Refining a nanobody against a bacterial Dabb family protein

The target is a bacterial protein of the Dabb family, or possibly one domain of it, and the binder is a nanobody.

Target sequence: MPIRHLVLLKFKPEVSAQQQAELEHAFCALQDAIADVISLEWGRNNSPEGLVKGFTHCFNLTFADDTGRARYLPHPVHQAFVAQLKPALDDVLVFDYTV

Starting nanobody: QVQLQESGGGLVQAGGSLRLSCAASGSTSRIVLTGWYRQAPGKEREFVAAIFSNGVTLYADSVKGRFTISRDNAKNTVYLQMNSLKPEDTAVYYCAVRVKGRTREEYWGQGTQVTVSS

Co-folded model of the target and the binder:
């Protein structure tokens, strides 16, 4: 049963647009590095309702099942990316659900 | 098919530097990722660094700031510059590539020994 893995990002104010673009490209590249990532889509937050709470980015990854997610989370390329991403963030929200 | 040839390993004193090379041949246009991995005696193989076709680089925490991965497209060669080497960096270093496709097509080199003496 497929799993959606949503990652919402709130960047620190000092993180430049260029630094954000580099991290966006790195996140997108994970689907090439990690076969368990079946698909990845993402976008910038454009909600008009005033409920965004400072989260500017959402990445939506799909795994074929919970075993695929279990291999992805400790995958060393994913961990290396997280180590690069985490210092740039004020906050991160992760929401997973089964489809 | 992709063939990989590593070079540049050897014996070096702590604090020293080495540059590893991974020369790729064959169907190299489909490579989306070139990575360096290492395996110390009695340990699992671990990730060191990667460079993606779009130029993104990633590093394991243990090597960040000391190692630099780079690519020379004209030579189809990826380099790992290793500075400030420590005895715990001692391992067999492997390069590996992932190619574009629906299957997990990975190609590995035979490895090159790096030994860092105290």
């Amino acid at each position: 049963m497929p799993i959606r893995h949503l990652v919402l990002l709130k960047f620190k104010p000092e993180v430049s647009a260029q630094q954000q673009a580099e991290l966006e490209h790195a996140f997108c590249a994970l689907q090439d590095a990690i076969a368990d990532v079946i698909s990845l889509e993402w976008g910038r937050n454009n909600s008009p309702e005033g409920l965004v709470k400072g989260f500017t980015h959402c990445f939506n990854l799909t795994f074929a099942d919970d075993t695929g997610r279990a291999r992805y989370l400790p995958h060393p390329v994913h961990q290396a990316f997280v180590a690069q991403l985490k210092p740039a963030l004020d906050d991160v929200l992760v929401f997973d659900y089964t489809v | 098919q992709v063939q990989l040839q590593e070079s540049g390993g050897g014996l070096v004193q702590a604090g020293g530097s080495l540059r590893l090379s991974c020369a790729a041949s064959g169907s190299t246009s489909r490579i989306v990722l070139t990575g360096w991995y290492r395996q110390a005696p009695g340990k699992e193989r671990e990730f060191v660094a990667a460079i993606f076709s779009n130029g993104v680089t990633l590093y394991a925490d243990s090597v960040k700031g000391r190692f630099t991965i780079s690519r020379d497209n004209a030579k189809n060669t990826v380099y790992l510059q290793m500075n400030s080497l420590k005895p715990e960096d001692t391992a067999v270093y492997y390069c590996a590539v992932r190619v574009k496709g629906r299957t997990r097509e990975e190609y590995w080199g035979q490895g090159t020994q790096v030994t860092v003496s105290s």

Residues are numbered sequentially along each chain, without an antibody numbering scheme. All structures and outcomes here are computed, and none has been tested by experiment.

The starting design lies across two helical stretches of the target. Along the first, binder Val56 (CDR2) rests on target His25 and Ala26, and Phe52 (CDR2) on Ala29 and Ala33. From CDR1, Val32 meets target Asp32 and Leu33 meets Ala33. From CDR3, Arg98 hydrogen bonds to the backbone of target Asp32 and Ala33, while Arg104 reaches Ala35 in the adjoining loop. Along the second stretch, the binder's framework Phe47 covers target Pro76, Val77 and Ala80, and Leu58 (CDR2) sits against Ala80 and Phe81. Each round edits the running best, initially this design.

Round 1. Val56→Phe enlarges the CDR2 side chain that rests on target His25 and Ala26. The variant is predicted to roughly match the running best, so the edit is set aside. The ring keeps Ala26 and trades His25 for target Glu22, Leu23 and Gln84. The binder also gains hydrogen bonds to target Gln84 and Gln31, but its Phe52 leaves Ala33 and its Arg104 leaves Ala35. Gains and losses probably cancel.

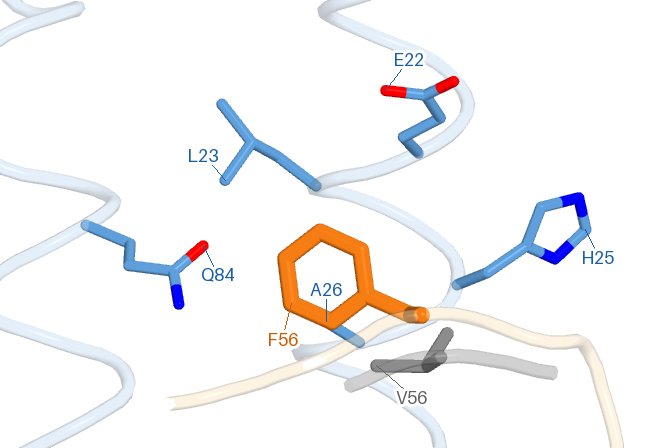
Val56→Phe near target Glu22, Leu23, His25, Ala26 and Gln84, with the old side chain gray, the new one orange and target residues blue. The close-ups each come from a single predicted structure, whose polar contacts are dashed; the discussion ignores those that don't recur across predictions.

Round 2. Phe52→Leu + Leu58→Ile alters the CDR2 residues covering target Ala29 and Ala33, and Ala80 and Phe81, respectively. Once the pair is introduced, the predicted interaction weakens, and the starting design stays. No reliable pose emerges. Both replacements are hydrophobic, which suggests that shape matters too, though neither edit can be blamed individually.

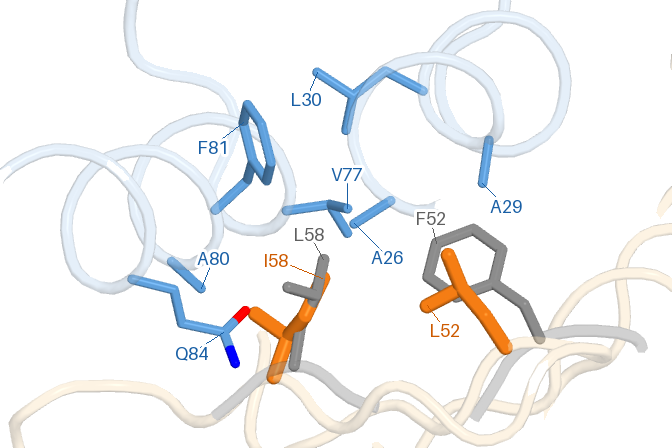
Phe52→Leu + Leu58→Ile among target residues including Ala29, Val77, Ala80 and Phe81.

Round 3. Phe52→Leu + Leu58→Gln removes the same ring from target Ala29 and Ala33 and puts an amide in place of the leucine on Ala80 and Phe81. Next to the running best, this variant is expected to bind worse, and it is dropped. Its placement is uncertain. Glutamine may be too polar for that surface, but the shared Phe52 edit could also account for both this result and the previous one.

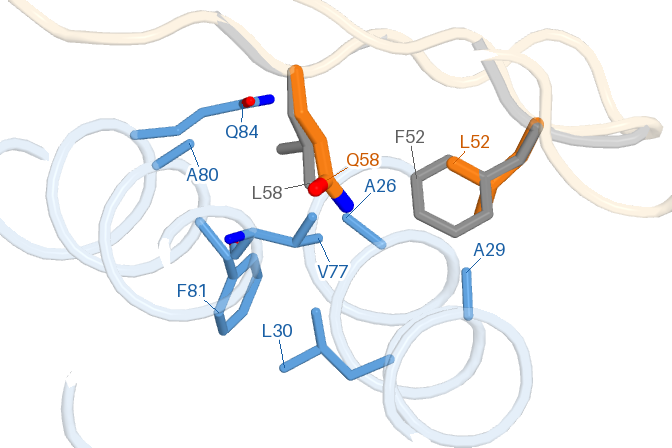
Phe52→Leu + Leu58→Gln laid onto the earlier design's pose, near target Ala29, Val77, Ala80 and Phe81.

Round 4. Val32→Thr swaps a methyl for a hydroxyl on the CDR1 residue touching target Asp32. The edit appears to leave predicted affinity lower, so valine stays. The variant finds no dependable position on the target. Since the two side chains are nearly the same shape, added polarity is the likely cause, even beside an aspartate.

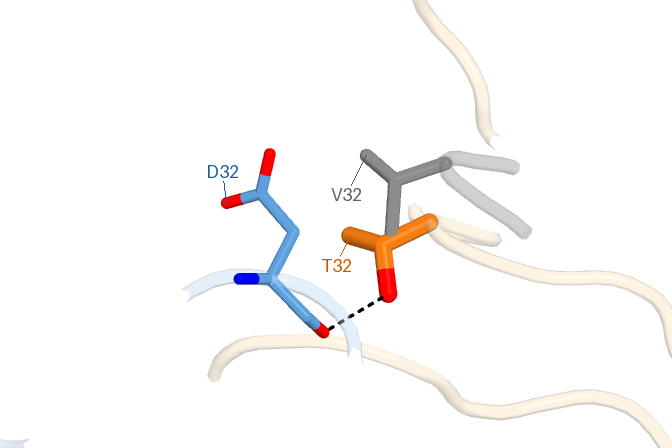
Val32→Thr beside target Asp32.

Round 5. Leu58→Asn changes only the binder's contact with target Ala80 and Phe81. Predicted recognition of the target is poorer, and the edit is discarded. There is no trustworthy pose to inspect. A short amide probably covers these nonpolar residues less well than leucine, and it is costly to bury without a hydrogen-bonding partner.

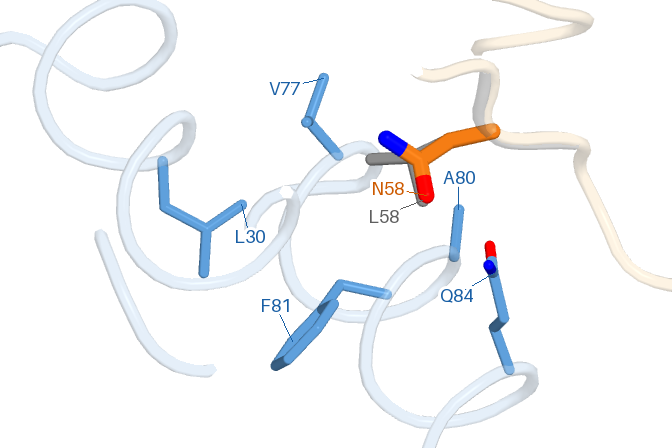
Leu58→Asn laid onto the earlier design's pose, near target Val77, Ala80 and Phe81.

Round 6. Phe52→Ser replaces the ring over target Ala29 and Ala33 with a small polar group. Should it be adopted, the target is expected to be held more weakly, so phenylalanine remains. The modelled complex is unreliable. Alanines leave a helix face low and open, and serine probably cannot cover it as a broad ring does.

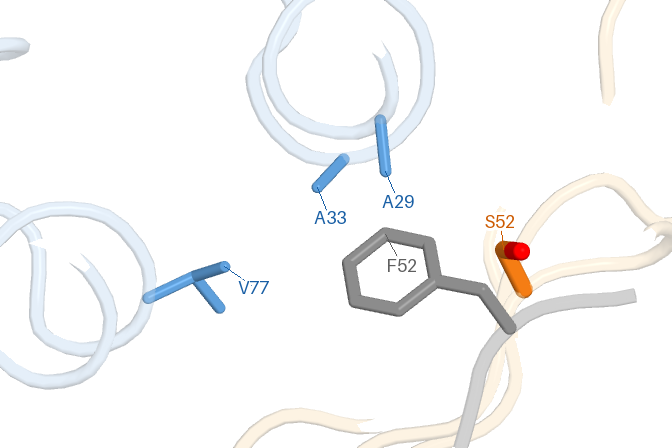
Phe52→Ser near target Ala29, Ala33 and Val77.

Round 7. Arg104→Tyr replaces the flexible, charged CDR3 residue that touches target Ala35. The variant is predicted to outperform the running best by a wide margin and takes its place. Tyr104 both lies against target Asp32 and hydrogen bonds to it. Binder Phe47 gives up Ala80, and Arg98 loses its bond to the Ala33 backbone. A rigid ring with a polar tip seems to suit this site well enough to outweigh those losses.

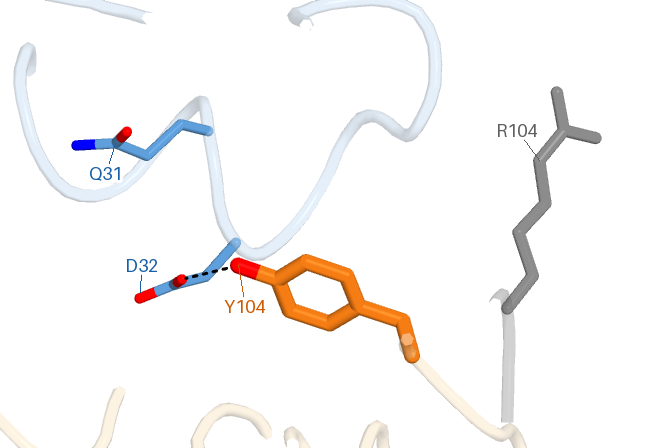
Arg104→Tyr near target Gln31 and Asp32, with the old binder laid onto the new pose.

Round 8. Leu33→Met + Thr57→Ile changes a CDR1 contact with target Ala33 and a CDR2 residue that only grazes Gln84. With both in place, the modelled interaction strengthens, and they join Tyr104 in the running best. Met33 still meets Ala33, and Ile57 remains at the fringe of Gln84. The contacts do not explain the gain, and it cannot be assigned to either edit.

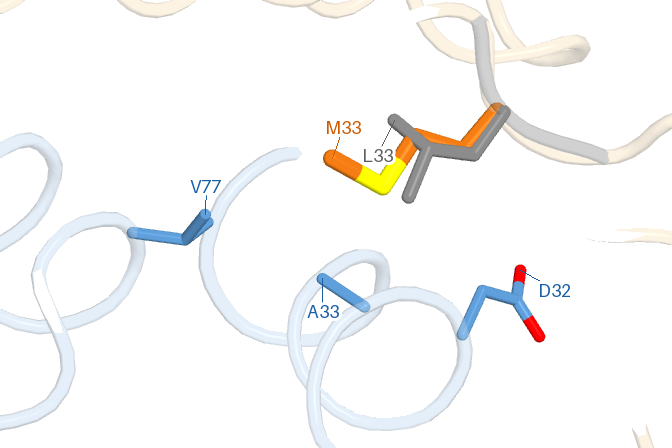
Leu33→Met near target Asp32, Ala33 and Val77.

Round 9. Phe52→Thr shrinks a binder residue that now touches target Asp32 as well as Ala29 and Ala33. Compared with the running best, predicted binding is far worse, and the edit is rejected. No convincing pose is found. Like serine, threonine presumably offers too little nonpolar surface to stand in for the ring.

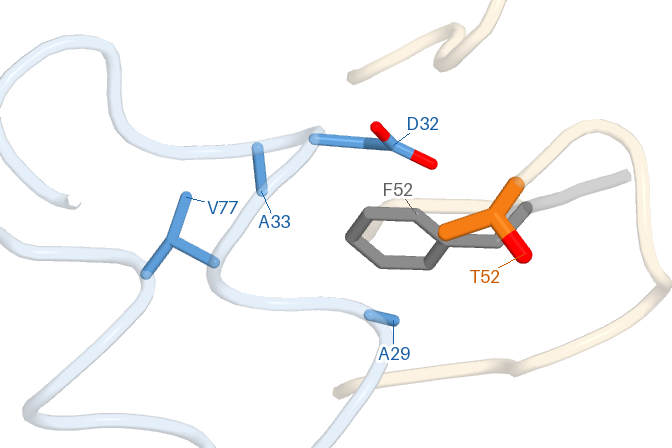
Phe52→Thr near target Ala29, Asp32, Ala33 and Val77.

Round 10. Arg98→Tyr + Lys100→Gly edits CDR3, where the arginine bonds to the backbone of target Asp32 and leans on Ala33, and the lysine just brushes Asp32. The pair seems to leave computed affinity much lower and is not kept. The binder cannot be placed with confidence. Losing the backbone bond, removing positive charge near an aspartate and loosening the loop could each contribute.

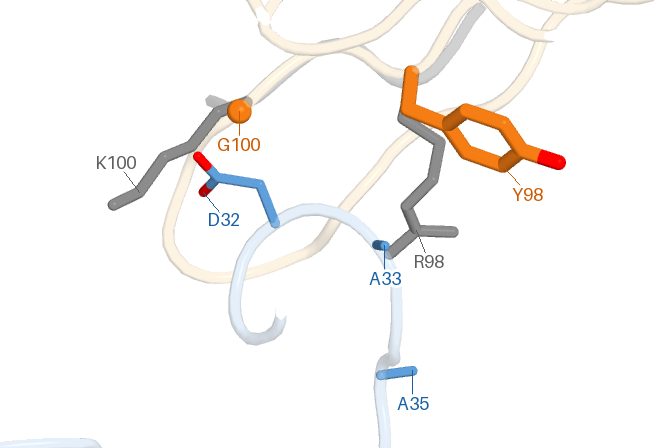
Arg98→Tyr + Lys100→Gly laid onto the earlier design's pose, near target Asp32, Ala33 and Ala35.

Round 11. Tyr59→Trp + Tyr104→Gly enlarges a CDR2 residue that skims target Ala80 and removes the CDR3 ring bonded to Asp32. In this variant, predicted recognition is far poorer, so the running best stands. Trp59 only skims target Ala80 and Gln84, while Gly104 makes no lasting contact. The missing Tyr104 ring is the likelier cause, although the pairing leaves that unproven.

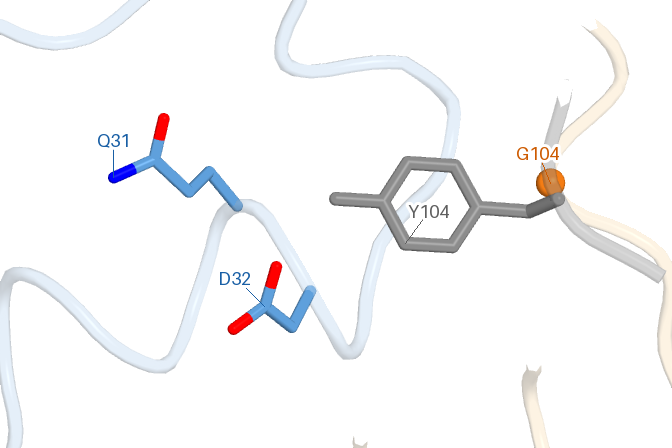
Tyr104→Gly near target Gln31 and Asp32.

Round 12. Phe52→Ile puts a branched hydrophobic residue in place of the ring on target Ala29, Asp32 and Ala33. With it, the target is expected to be held far more weakly, and the edit is left behind. Ile52 reaches only Ala29. Binder Asn54 gains a bond to the backbone of target His25, and Arg98 picks up Ala35, without making up the difference. The ring's breadth appears to matter along with its nonpolar character.

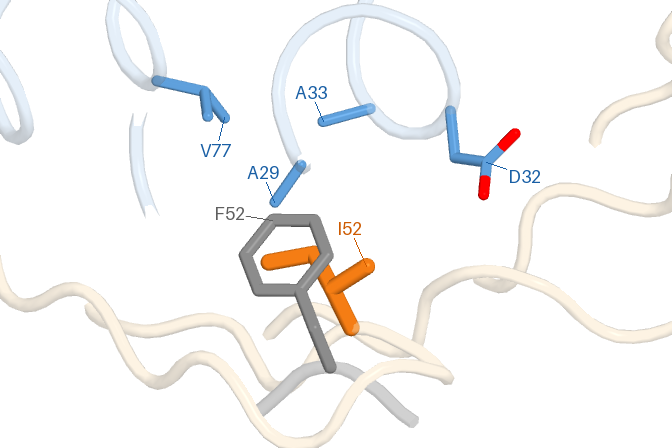
Phe52→Ile near target Ala29, Asp32, Ala33 and Val77.

Round 13. Phe52→Tyr adds a hydroxyl to that same ring over target Ala29, Asp32 and Ala33. The variant falls far short of the running best in the prediction and is discarded. Its pose is unresolved. The hydroxyl may lack room or a polar partner, so an aromatic ring alone does not seem sufficient.

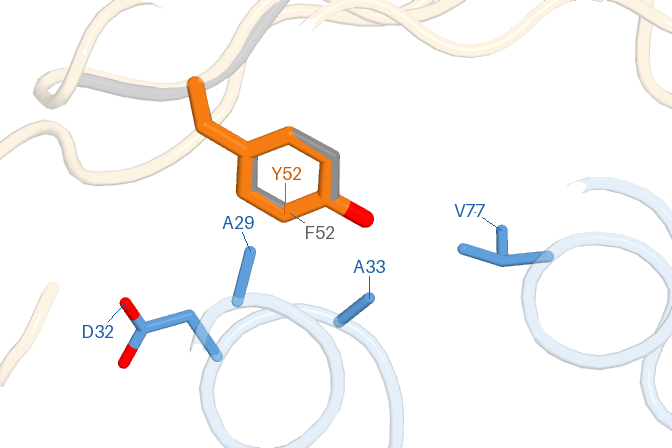
Phe52→Tyr laid onto the earlier design's pose, near target Ala29, Asp32, Ala33 and Val77.

Round 14. Val32→Ala trims the CDR1 side chain beside target Asp32. After this edit, the predicted interaction persists essentially unaltered, and the running best keeps valine. Binder Ala32 still touches the aspartate. Taken with the threonine result, this suggests that staying nonpolar matters more here than retaining valine's bulk.

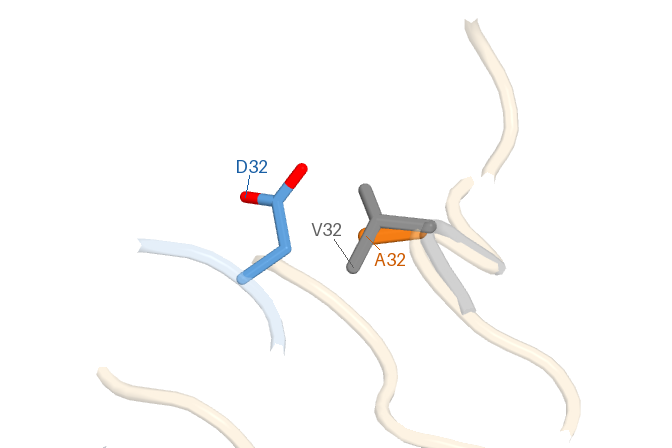
Val32→Ala beside target Asp32.

Round 15. Leu58→Lys + Tyr59→Ile replaces the binder's leucine on target Ala80 and Phe81, along with its neighbor at the edge of Ala80. Next to the running best, the variant is predicted to bind far worse and is dropped. It yields no credible pose. A charge on this nonpolar patch is a plausible cause, in keeping with the asparagine result, but the Tyr59 edit may contribute.

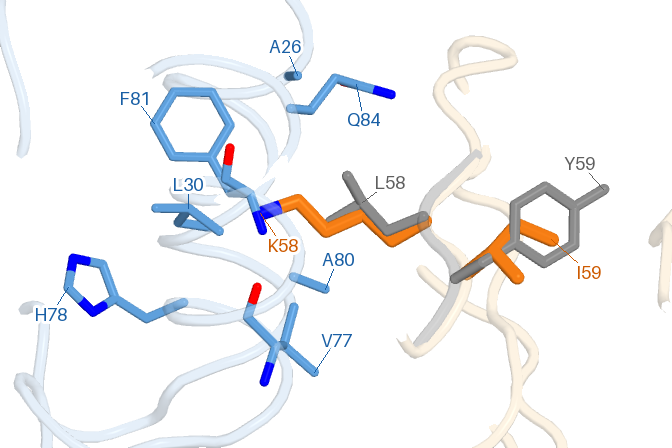
Leu58→Lys + Tyr59→Ile laid onto the earlier design's pose, near target Val77, His78, Ala80 and Phe81.

Round 16. Val56→Gln places a longer, polar side chain where the binder now touches target His25, Ala26 and Ala29. This appears to leave predicted affinity far lower, so it is not carried forward. The pose shifts and Gln56 finds no stable contact, while binder Phe52 loses Asp32 and Leu58 loses Ala80. Because bulky phenylalanine was tolerated earlier, polarity is a likelier problem than size.

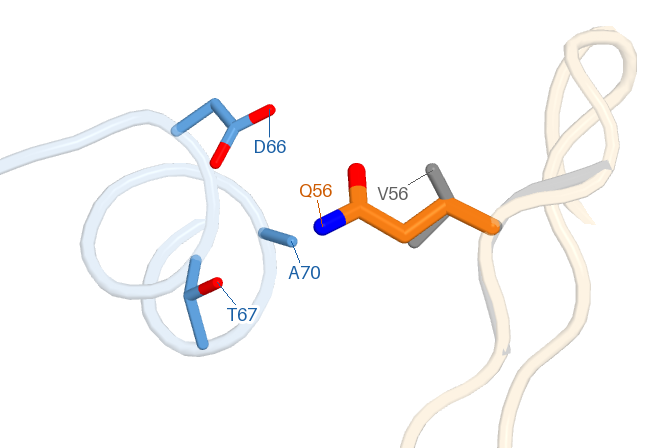
Val56→Gln with the old binder laid onto the new pose, near target Asp66, Thr67 and Ala70.

Round 17. Val32→Met + Asn54→Asp lengthens the CDR1 contact with target Asp32 and alters a CDR2 residue that, in the running best, bonds to the His25 backbone. Modelled recognition is much poorer, and neither edit is kept. The binder's position is uncertain. Methionine may crowd its site, or aspartate may break the bond because it lacks asparagine's side-chain donor; the two effects cannot be separated.

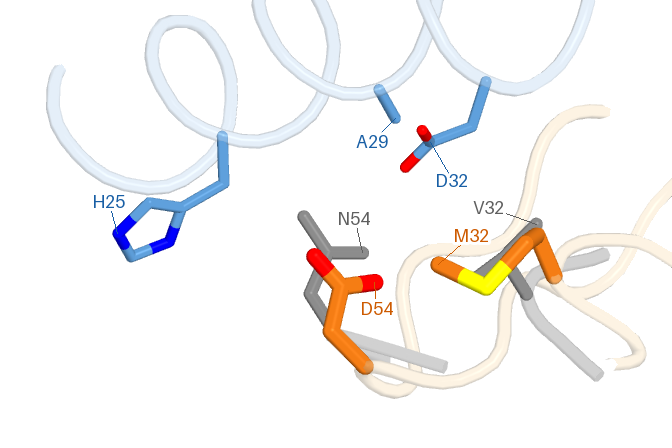
Val32→Met + Asn54→Asp near target His25, Ala29 and Asp32.

Round 18. Val56→Ala shortens the CDR2 residue on target His25, Ala26 and Ala29. With this edit, the target is expected to be held more tightly, and the variant becomes the running best. Ala56 keeps His25 and Ala26 but releases Ala29, and binder Phe52 no longer touches Asp32. These lost contacts do not explain the gain. Perhaps a lone methyl sits more comfortably against the helix while remaining nonpolar.

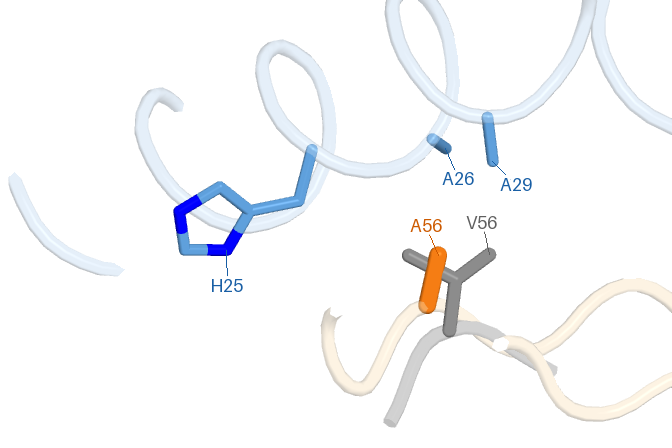
Val56→Ala near target His25, Ala26 and Ala29.

Round 19. Tyr104→Ser keeps a hydroxyl but removes the CDR3 ring, which now lies on target Asp32 and hydrogen bonds to both that residue and the Gln31 backbone. The variant is predicted to underperform the running best, so tyrosine stays. Ser104 merely grazes target Ala35. The ring probably supplies both a contact surface and the reach needed to make those bonds.

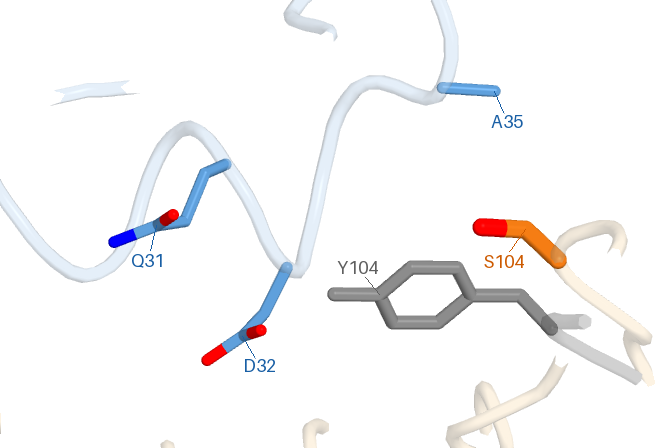
Tyr104→Ser near target Gln31, Asp32 and Ala35.

The best design overall is the one from round 18, carrying Leu33→Met + Val56→Ala + Thr57→Ile + Arg104→Tyr. It is predicted to bind far better than the starting design, and its interface is modelled with confidence.

Final nanobody: QVQLQESGGGLVQAGGSLRLSCAASGSTSRIVMTGWYRQAPGKEREFVAAIFSNGAILYADSVKGRFTISRDNAKNTVYLQMNSLKPEDTAVYYCAVRVKGRTYEEYWGQGTQVTVSS

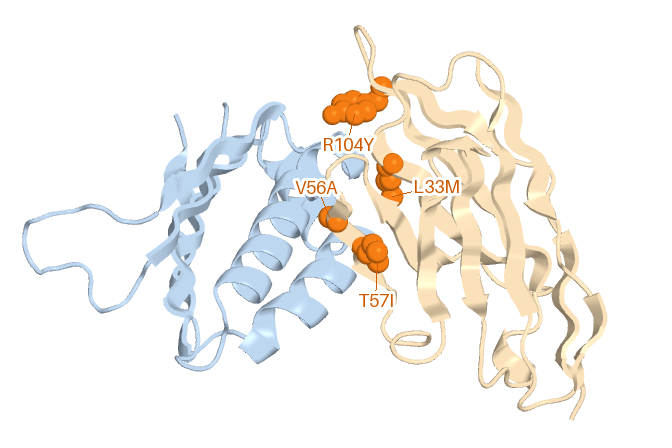
The whole final complex, with the target pale blue, the binder pale orange and the side chains that differ from the start shown as orange spheres.

Against this target, the predictions favor nonpolar cover over the two helical stretches, with hydrogen bonds at the edges. On the first stretch, they favor binder Phe52 over target Ala29 and Ala33, and a nonpolar residue at binder position 56, alanine being the best tried, against His25 and Ala26. On the second, they favor Leu58 against target Ala80 and Phe81, alongside Phe47, which covers Pro76 and Val77 but was never varied.

Around target Gln31 and Asp32, the clearest predicted gain comes from tyrosine at binder position 104, with valine or alanine suiting binder position 32. Binder Asn54 and Arg98 bond to the target's backbone and appear worth keeping, though each was changed only as part of a pair. Met33 and Ile57 are likewise supported only together. The predictions disfavor polar side chains at binder positions 32, 56 and 58, very small ones at 104, and every replacement tried for Phe52, even tyrosine.